Mutating a minibinder against a HIT domain-containing protein

The target is a HIT domain-containing protein: MQYIDQIREDECFLCDAIGAESSQDAQNLVLWRTPYCFAICNRFPYTNGHLLIAPIEHKAELSDLTREELLGLFDAVCKMQLLLKSVMNPDGFNIGLNFGRAAGAGLLEHLHIHIVPRWEGDTNFMPVIGDAKVIPESLSALYRRLRQALEKDTGRG

The starting binder sequence is: SDDDFEIEIKEEYSPDQNAYKITIIIRYKSLDDPDEEFELELIFTFYLDDDGEPIQVILNMFVEKLN

Predicted complex (target, then binder):
């Protein structure tokens, strides 16, 4: 039986993904790492390109972040939004955090920001009732497209 | 440091949505490249129930590269 501290890290998919060796990033969908935070593709996206941005450390509240972590987190959101804009040309974005309702929120939840690309009419065409499972290979293809764009951007902007 | 940030805060209540909004506008220089400058607009929307308690909080973010 795991204790509370061990359960937090063992039960946190974000900690699992960022704590794995970077050779596993493609399998774990870890798109980008900085000293303070990382970006990961959501396995259950609302729209194509749905990303999660999280601090590397398992912290549940914005008030727990250092100044560098907080600035680093928001800077990563800005840069990932620009990446998605350049690669996918969405009409806009929904960017948000989940507050409250999670059981054990201040104790068990790893803080993360959602970046959800939006296209006009996507709510009329995106939810497929009765066949909500999307092709798993679309996540792999999305990941590769975003990685390729990141690698080009490090050479030239 | 304080030279790297400009912060403006606005508040409003939206009766049509029964929601309280806090808008924070931050202008800052990127940690990776201080020649990159961004304006970040953070809009926290607190949707309320009939008792005035928050039941959902959404952060909307808007980014503009200034240079």
């Amino acid at each position: 039986m795991q204790y509370i501290d061990q359960i937090r890290e063992d039960e946190c998919f974000l900690c699992d993904a960022i704590g794995a060796e970077s050779s596993q990033d493609a399998q774990n969908l870890v798109l980008w790492r900085t000293p303070y935070c990382f970006a990961i593709c959501n396995r259950f996206p609302y729209t194509n390109g749905h990303l999660l941005i999280a601090p590397i450390e398992h912290k549940a509240e914005l008030s727990d972040l250092t100044r560098e972590e907080l600035l680093g987190l928001f800077d990563a959101v800005c840069k990932m939004q620009l990446l998605l804009k350049s690669v996918m040309n969405p009409d806009g974005f929904n960017i948000g955090l989940n507050f409250g309702r999670a059981a054990g929120a201040g104790l068990l939840e790893h803080l993360h920001i959602h970046i959800v690309p939006r296209w006009e009419g996507d709510t009329n065409f995106m939810p497929v009732i009765g066949d909500a499972k999307v092709i798993p290979e679309s996540l792999s293809a999305l990941y590769r497209r975003l990685r390729q764009a990141l690698e080009k951007d490090t050479g030239r902007g | 440091s304080d030279d790297d940030f400009e912060i403006e805060i606005k508040e409003e209540y939206s009766p049509d949505q029964n929601a309280y909004k806090i808008t924070i506008i931050i202008r800052y220089k990127s940690l990776d490249d201080p020649d990159e400058e961004f304006e970040l607009e953070l809009i926290f929307t607190f949707y309320l129930d009939d008792d005035g308690e928050p039941i959902q909080v959404i952060l909307n973010m808007f980014v503009e590269k200034l240079n």

All structures and effects on binding described here are computed rather than measured, with each outcome reflecting how a structure prediction judges the interface.

1. Is the target expected to be bound less tightly after the binder mutation F44I? Prediction: Yes, less tightly. The mutation replaces an aromatic ring on the binder's third strand with a smaller, branched side chain. Neither design can be placed reliably on the target, so contacts cannot explain the loss. The starting design remains the parent sequence, meaning the best design so far, from which the next variant is made.

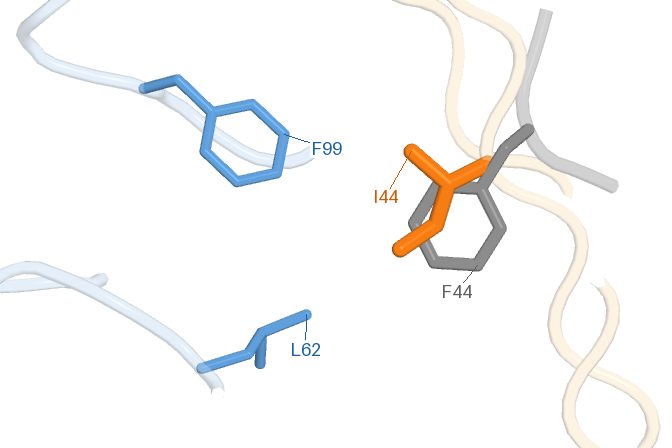
F44I is shown with target Leu62 and Phe99, with the old side chain in gray, the new one in orange and target residues in blue. The close-ups each come from a single predicted structure, whose polar contacts are dashed; the discussion ignores those that don't recur across predictions.

2. Rank F5V against the parent sequence: which is predicted to bind more strongly? Prediction: The variant appears stronger. With a smaller side chain at this loop position, the binder takes up a defined position on the target. Binder Val5 makes no consistent contact itself, so the benefit may be indirect, perhaps from removing a ring that hinders docking. F5V is carried forward.

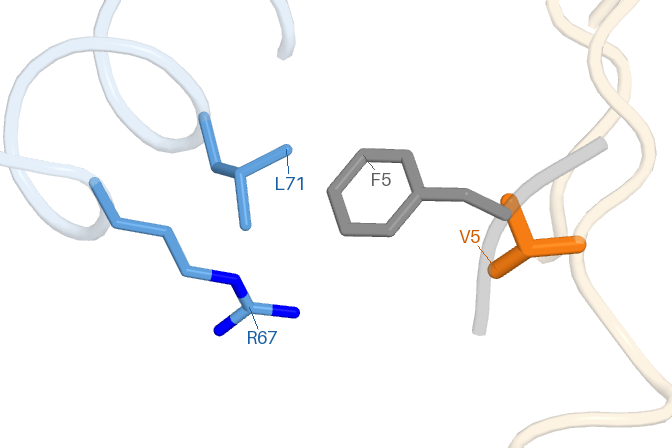
F5V is shown with target Arg67 and Leu71.

3. Is it correct to say that P54D/I58F/L59W outperforms the parent sequence in modelled binding? Prediction: No, it underperforms by a wide margin. On the binder's fourth strand, Leu59 rests against target Leu97 and shares a backbone hydrogen bond with it, while binder Ile58 grazes target Leu97 and Asn98. Binder Pro54, in a loop, has no lasting contact. The variant has no reliable placement. Two large aromatics may disturb the strand pairing, although the three mutations cannot be judged separately. None is kept.

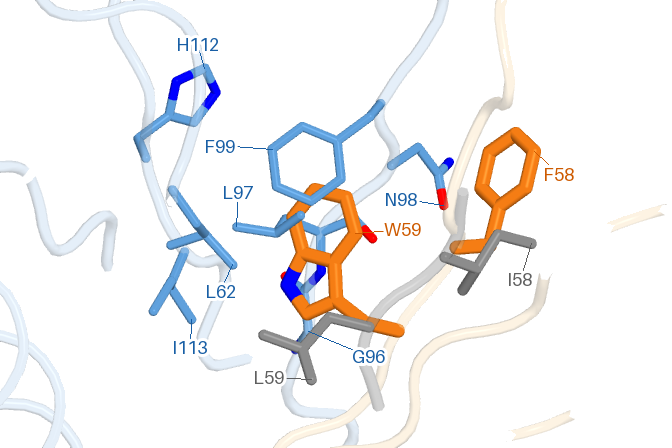
L59W and I58F are overlaid on the parent's pose, with target residues including Leu97, Asn98 and Phe99.

4. Does I58V reduce the binder's computed affinity for the target? Prediction: Yes, it reduces it. Binder Ile58 only brushes target Leu97 and Asn98, yet shortening it by one carbon leaves the docking uncertain. Such light contacts do not readily explain the loss, and isoleucine may instead help to support the binder's own fourth strand. Ile58 stays.

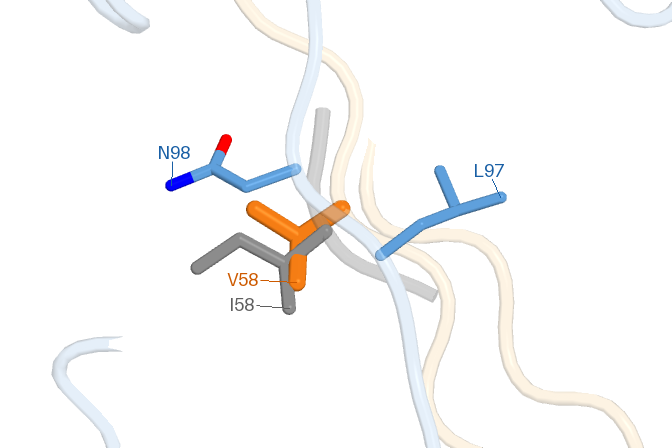
I58V is shown with target Leu97 and Asn98.

5. Will M61I loosen the binder's predicted hold on the target? Prediction: No, it tightens it. Binder Met61, on the fourth strand, lies against target Phe74, Val77, Ile95 and Ile113. Isoleucine trades the Val77 contact for one with target Gly96 and keeps the rest, including a backbone hydrogen bond to Ile95. Its beta-branched side chain favors strands and may steady this pairing. The gain comes even though binder Asp32 now sits near the like-charged target Asp75. M61I joins the parent sequence.

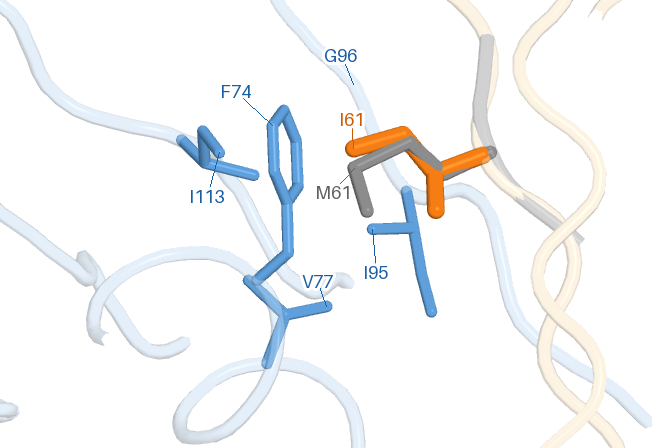
M61I is shown with target Phe74, Val77, Ile95, Gly96 and Ile113.

6. Which is expected to bind more strongly, Y28F or the parent sequence? Prediction: The variant comes out ahead. Binder Tyr28, on the second strand, hydrogen-bonds to target Asp75 and leans on Asp75 and Cys78. Phenylalanine gives up the hydrogen bond but adds contacts with target Leu71 and Phe74, suggesting that a nonpolar ring suits this helix face better. Binder Ile26 also reaches Phe74 as binder Ile61 loses touch with it, and Asp75 finds a new hydrogen-bond partner in the backbone of binder Leu31. Y28F is kept.

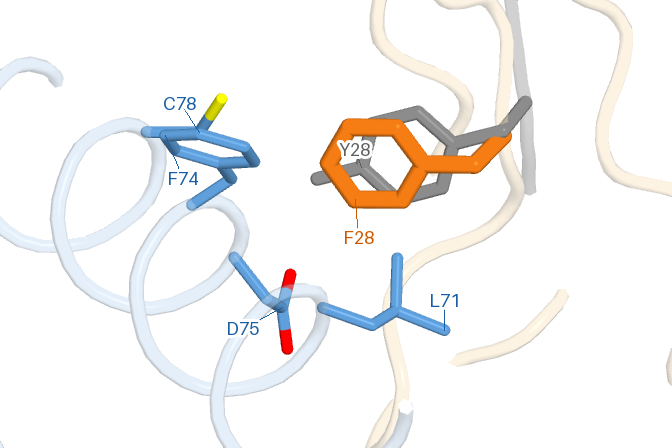
Y28F is shown with target Leu71, Phe74, Asp75 and Cys78.

7. Is it fair to say that L42I beats the parent sequence in predicted binding? Prediction: No, it falls far behind. Both side chains at this third-strand position touch target Phe74, so the contacts do not account for the drop. One possibility is that moving the branch closer to the backbone spoils a close fit, despite the identical size. The binder retains Leu42.

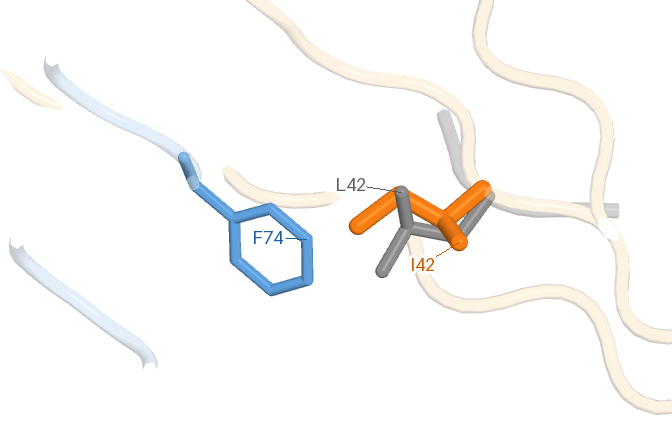
L42I is shown with target Phe74.

8. Does V63W lower the modelled affinity? Prediction: Yes, sharply. Binder Val63, on the fourth strand, sits against target Cys78. Tryptophan also reaches target Gln81 and Leu82 and hydrogen-bonds to Gln81. However, binder Phe28 loses Cys78, and binder Phe38 and Lys65 both lose Leu82. The large ring seems to make its contacts at its neighbors' expense. The parent sequence is unchanged.

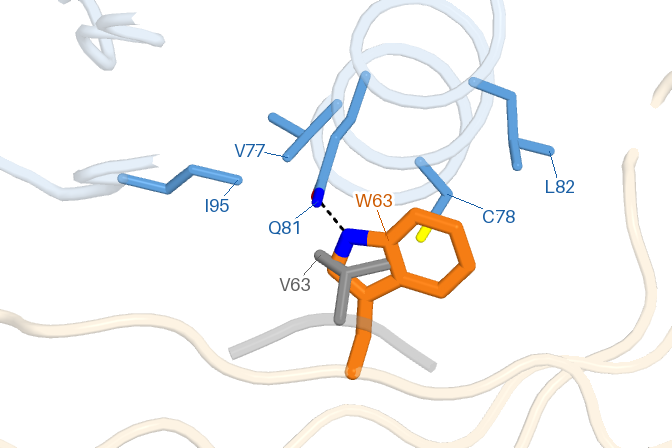
V63W is shown with target Val77, Cys78, Gln81, Leu82 and Ile95.

9. Is the target predicted to be held less tightly after S30D/L31P/I58S? Prediction: Yes, much less tightly. In the parent sequence, loop residues Ser30 and Leu31 both hydrogen-bond to target Asp75, the latter through its backbone, and Leu31 also touches target Leu71. The variant no longer docks in a dependable way. Aspartate could repel Asp75, proline lacks a backbone NH to donate, and serine replaces binder Ile58, where even valine is unfavorable. Any of these could contribute, and all are dropped.

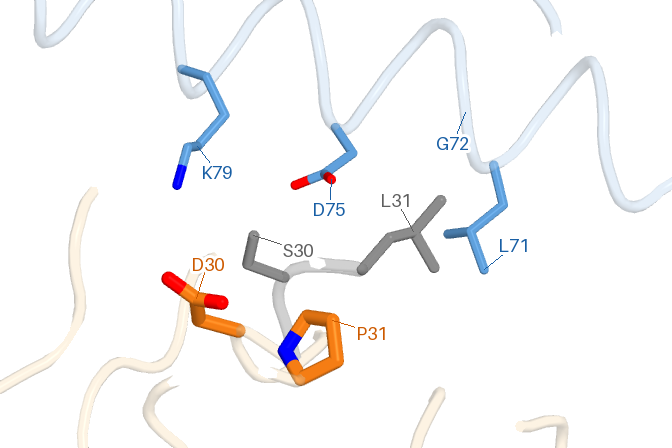
L31P and S30D are overlaid on the parent's pose, with target Leu71, Gly72, Asp75 and Lys79.

10. Rank D32L against the parent sequence: which has the stronger computed binding? Prediction: Neither; they look about equivalent. Binder Asp32, in the same loop, forms a salt bridge with target Lys79 but lies near the negative charge of target Asp75. Leucine instead nestles against target Trp32, Thr34, Asp75 and Lys79, with a backbone hydrogen bond to Asp75. New packing and relief from repulsion may roughly offset the lost salt bridge. Asp32 remains.

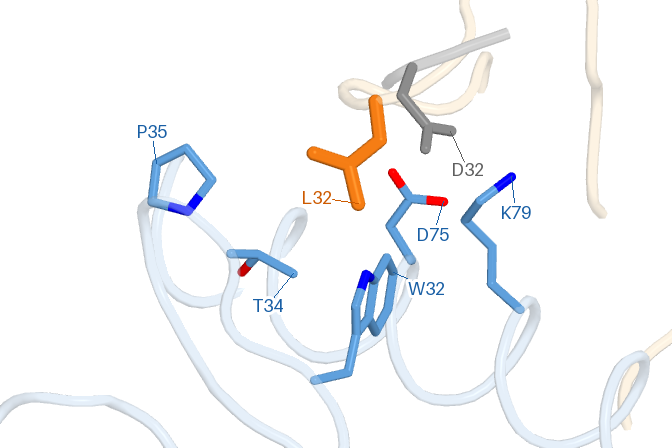
D32L is shown with target Trp32, Thr34, Asp75 and Lys79.

11. Is it correct that S30N surpasses the parent sequence in modelled binding? Prediction: No, it does far worse. Binder Ser30 hydrogen-bonds to target Asp75, and with asparagine the binder's position on the target becomes uncertain. Asparagine can also donate hydrogen bonds, so this loop probably depends on the small size or short reach of serine. Ser30 is retained.

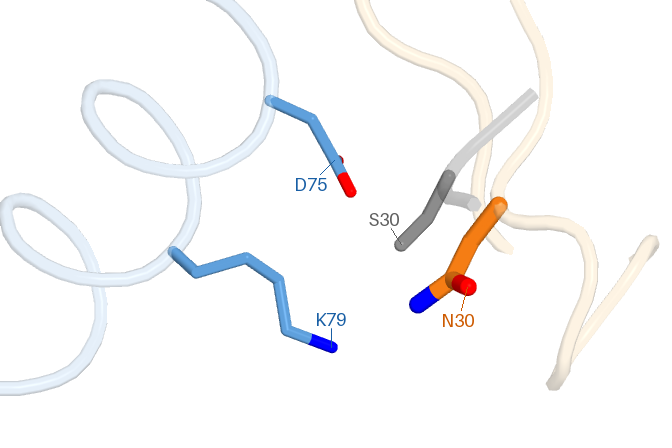
S30N is overlaid on the parent's pose, with target Asp75 and Lys79.

12. Does L40V reduce the predicted affinity? Prediction: No, it raises it. Binder Leu40, on the third strand, contacts target Phe74 and Cys78, whereas valine keeps only Phe74. Binder Asp32 gains a contact with target Trp32, while binder Phe28 stops packing against Cys78 and binder Leu31 against target Asp75. These shifts offer no clear explanation, though a compact, strand-favoring residue may let the sheet settle more comfortably on the target helix. L40V is carried forward.

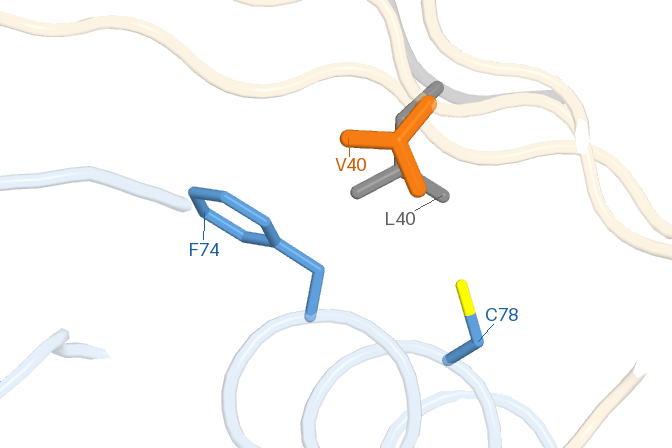
L40V is shown with target Phe74 and Cys78.

13. With Val40 now in the binder, is the target expected to be bound less tightly after V63W? Prediction: Yes, far less tightly. Binder Val63 now touches target Cys78 and Gln81, and tryptophan again adds target Leu82 and a hydrogen bond to Gln81. Binder Ser30 gains a hydrogen bond to target Lys79, and binder Leu31 reaches target Tyr36. But binder Asp32 loses its packing with target Trp32 and Lys79 and its backbone hydrogen bond to target Asp75, whose like charge it now approaches. Bulk here appears to disturb other parts of the interface, and the mutation is set aside.

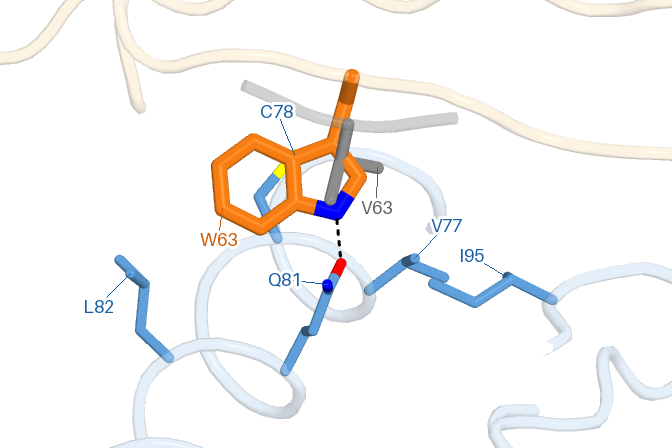
V63W is shown with target Cys78, Gln81, Leu82 and Ile95.

14. Between D16Y and the parent sequence, which is modelled to bind more strongly? Prediction: Neither; they are about level. Neither aspartate nor tyrosine at this binder loop position makes a persistent contact with the target, which probably explains why so large a chemical change matters so little. The parent sequence keeps Asp16.

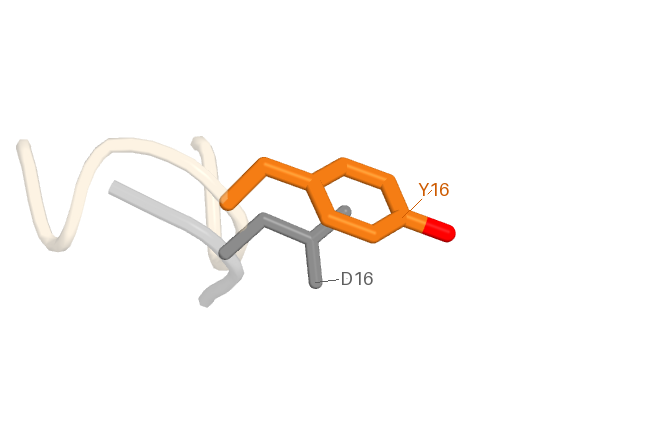
D16Y is shown with no target residue close enough to draw.

15. Can V63L be said to outperform the parent sequence in predicted binding? Prediction: No, it is much weaker. Valine contacts target Cys78 and Gln81, but leucine keeps only Cys78. As in the latest tryptophan variant, binder Asp32 loses its packing with target Trp32 and Lys79 and its backbone hydrogen bond to target Asp75. Even one extra carbon, with a different branch point, seems hard to accommodate here. V63L is not adopted.

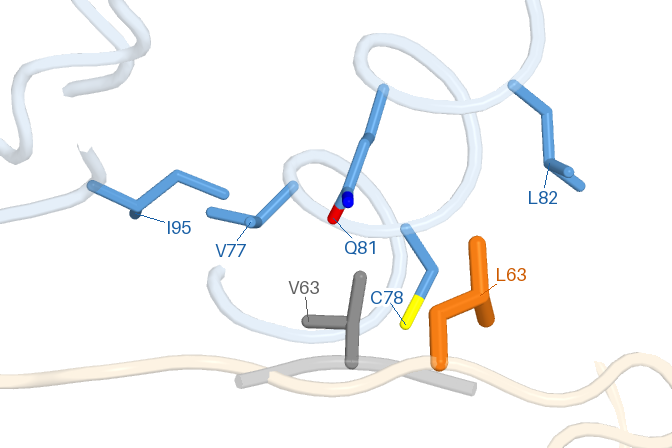
V63L is shown with target Val77, Cys78, Gln81, Leu82 and Ile95.

16. Does L31K weaken the computed affinity? Prediction: Yes, greatly. Binder Leu31 lies against target Leu71 and makes a backbone hydrogen bond to target Asp75, while lysine manages only a glancing contact with Asp75. Binder Phe28 also loses Leu71, and binder Asp32 loses both target Trp32 and its own backbone bond to Asp75. The nonpolar leucine probably anchors the loop so that its backbone can form these bonds. Leu31 stays.

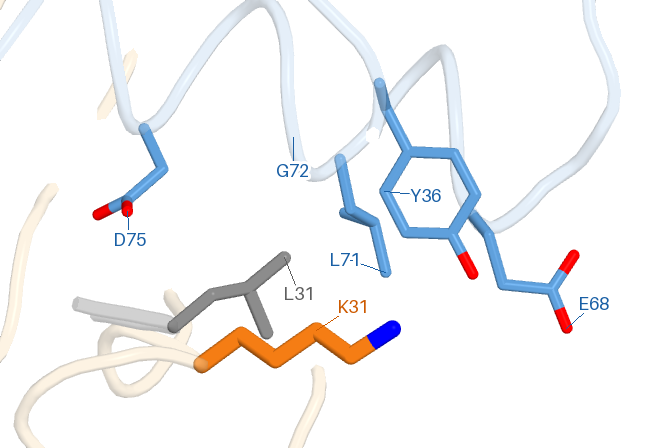
L31K is shown with target Tyr36, Glu68, Leu71 and Asp75.

17. Will the modelled binding be looser after I55E/V57T/V63P? Prediction: No, it is tighter. All three mutations lie on the binder's fourth strand. Ile55 rests against target Arg101, which Glu55 only skims, so there is no salt bridge to credit. Binder Thr57, branched like valine, preserves the packing and backbone hydrogen bond with target Phe99. Binder Pro63 keeps target Cys78 and Gln81 and adds target Ile95, consistent with a site that suits compact residues. No mutation is tested alone, so the gain belongs to the set, and all three are kept.

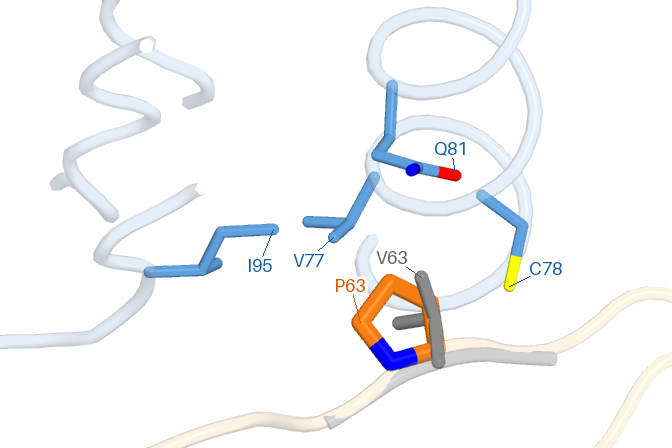
V63P is shown with target Val77, Cys78, Gln81 and Ile95.

The best design overall carries F5V/Y28F/L40V/I55E/V57T/M61I/V63P. It has a confidently modelled interface and is predicted to bind far better than the starting design.

Its sequence is: SDDDVEIEIKEEYSPDQNAYKITIIIRFKSLDDPDEEFEVELIFTFYLDDDGEPEQTILNIFPEKLN

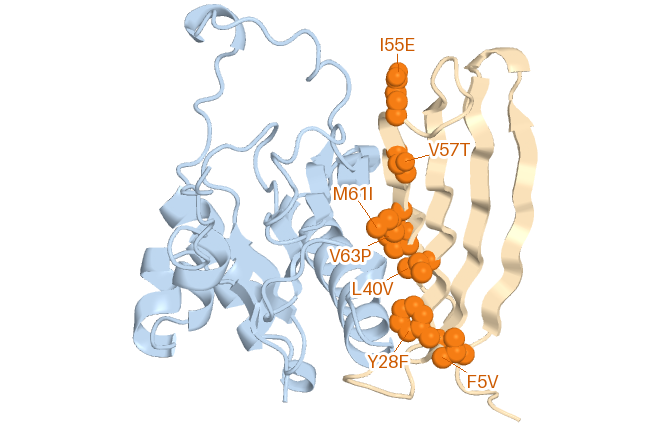
The final complex is shown with the target in pale blue, the binder in pale orange and side chains that differ from the start as orange spheres.

For this target, the predictions favor a binder that pairs one strand with a target strand and lays its sheet against the neighboring helix. Binder Thr57, Leu59 and Ile61 make backbone hydrogen bonds with target Phe99, Leu97 and Ile95, respectively. Along that binder strand, isoleucine is preferred to valine at 58 and to methionine at 61, and position 63 suits a compact residue, either valine or, alongside Glu55 and Thr57, proline.

The favored sheet face is nonpolar. Binder Ile26, Phe28, Val40 and Leu42 gather around target Phe74, with phenylalanine preferred to tyrosine at 28 and valine to leucine at 40. Binder Phe38 covers target Cys78, Lys79 and Leu82, and binder Phe44 meets target Leu62 and Phe99. In the binder's loops, a small Val5 and a nonpolar Leu31 contact target Leu71, while Ser30 and the Leu31 backbone hydrogen-bond to target Asp75. Salt bridges link binder Asp2 to target Arg67 and binder Asp32 and Glu36 to target Lys79, although leucine does about as well at 32.

The predictions argue against leucine or tryptophan at binder position 63, isoleucine at 42 or 44, asparagine at 30 and lysine at 31. They favor side chains that fit without unsettling the rest of the interface, even where a larger one would touch more of the target.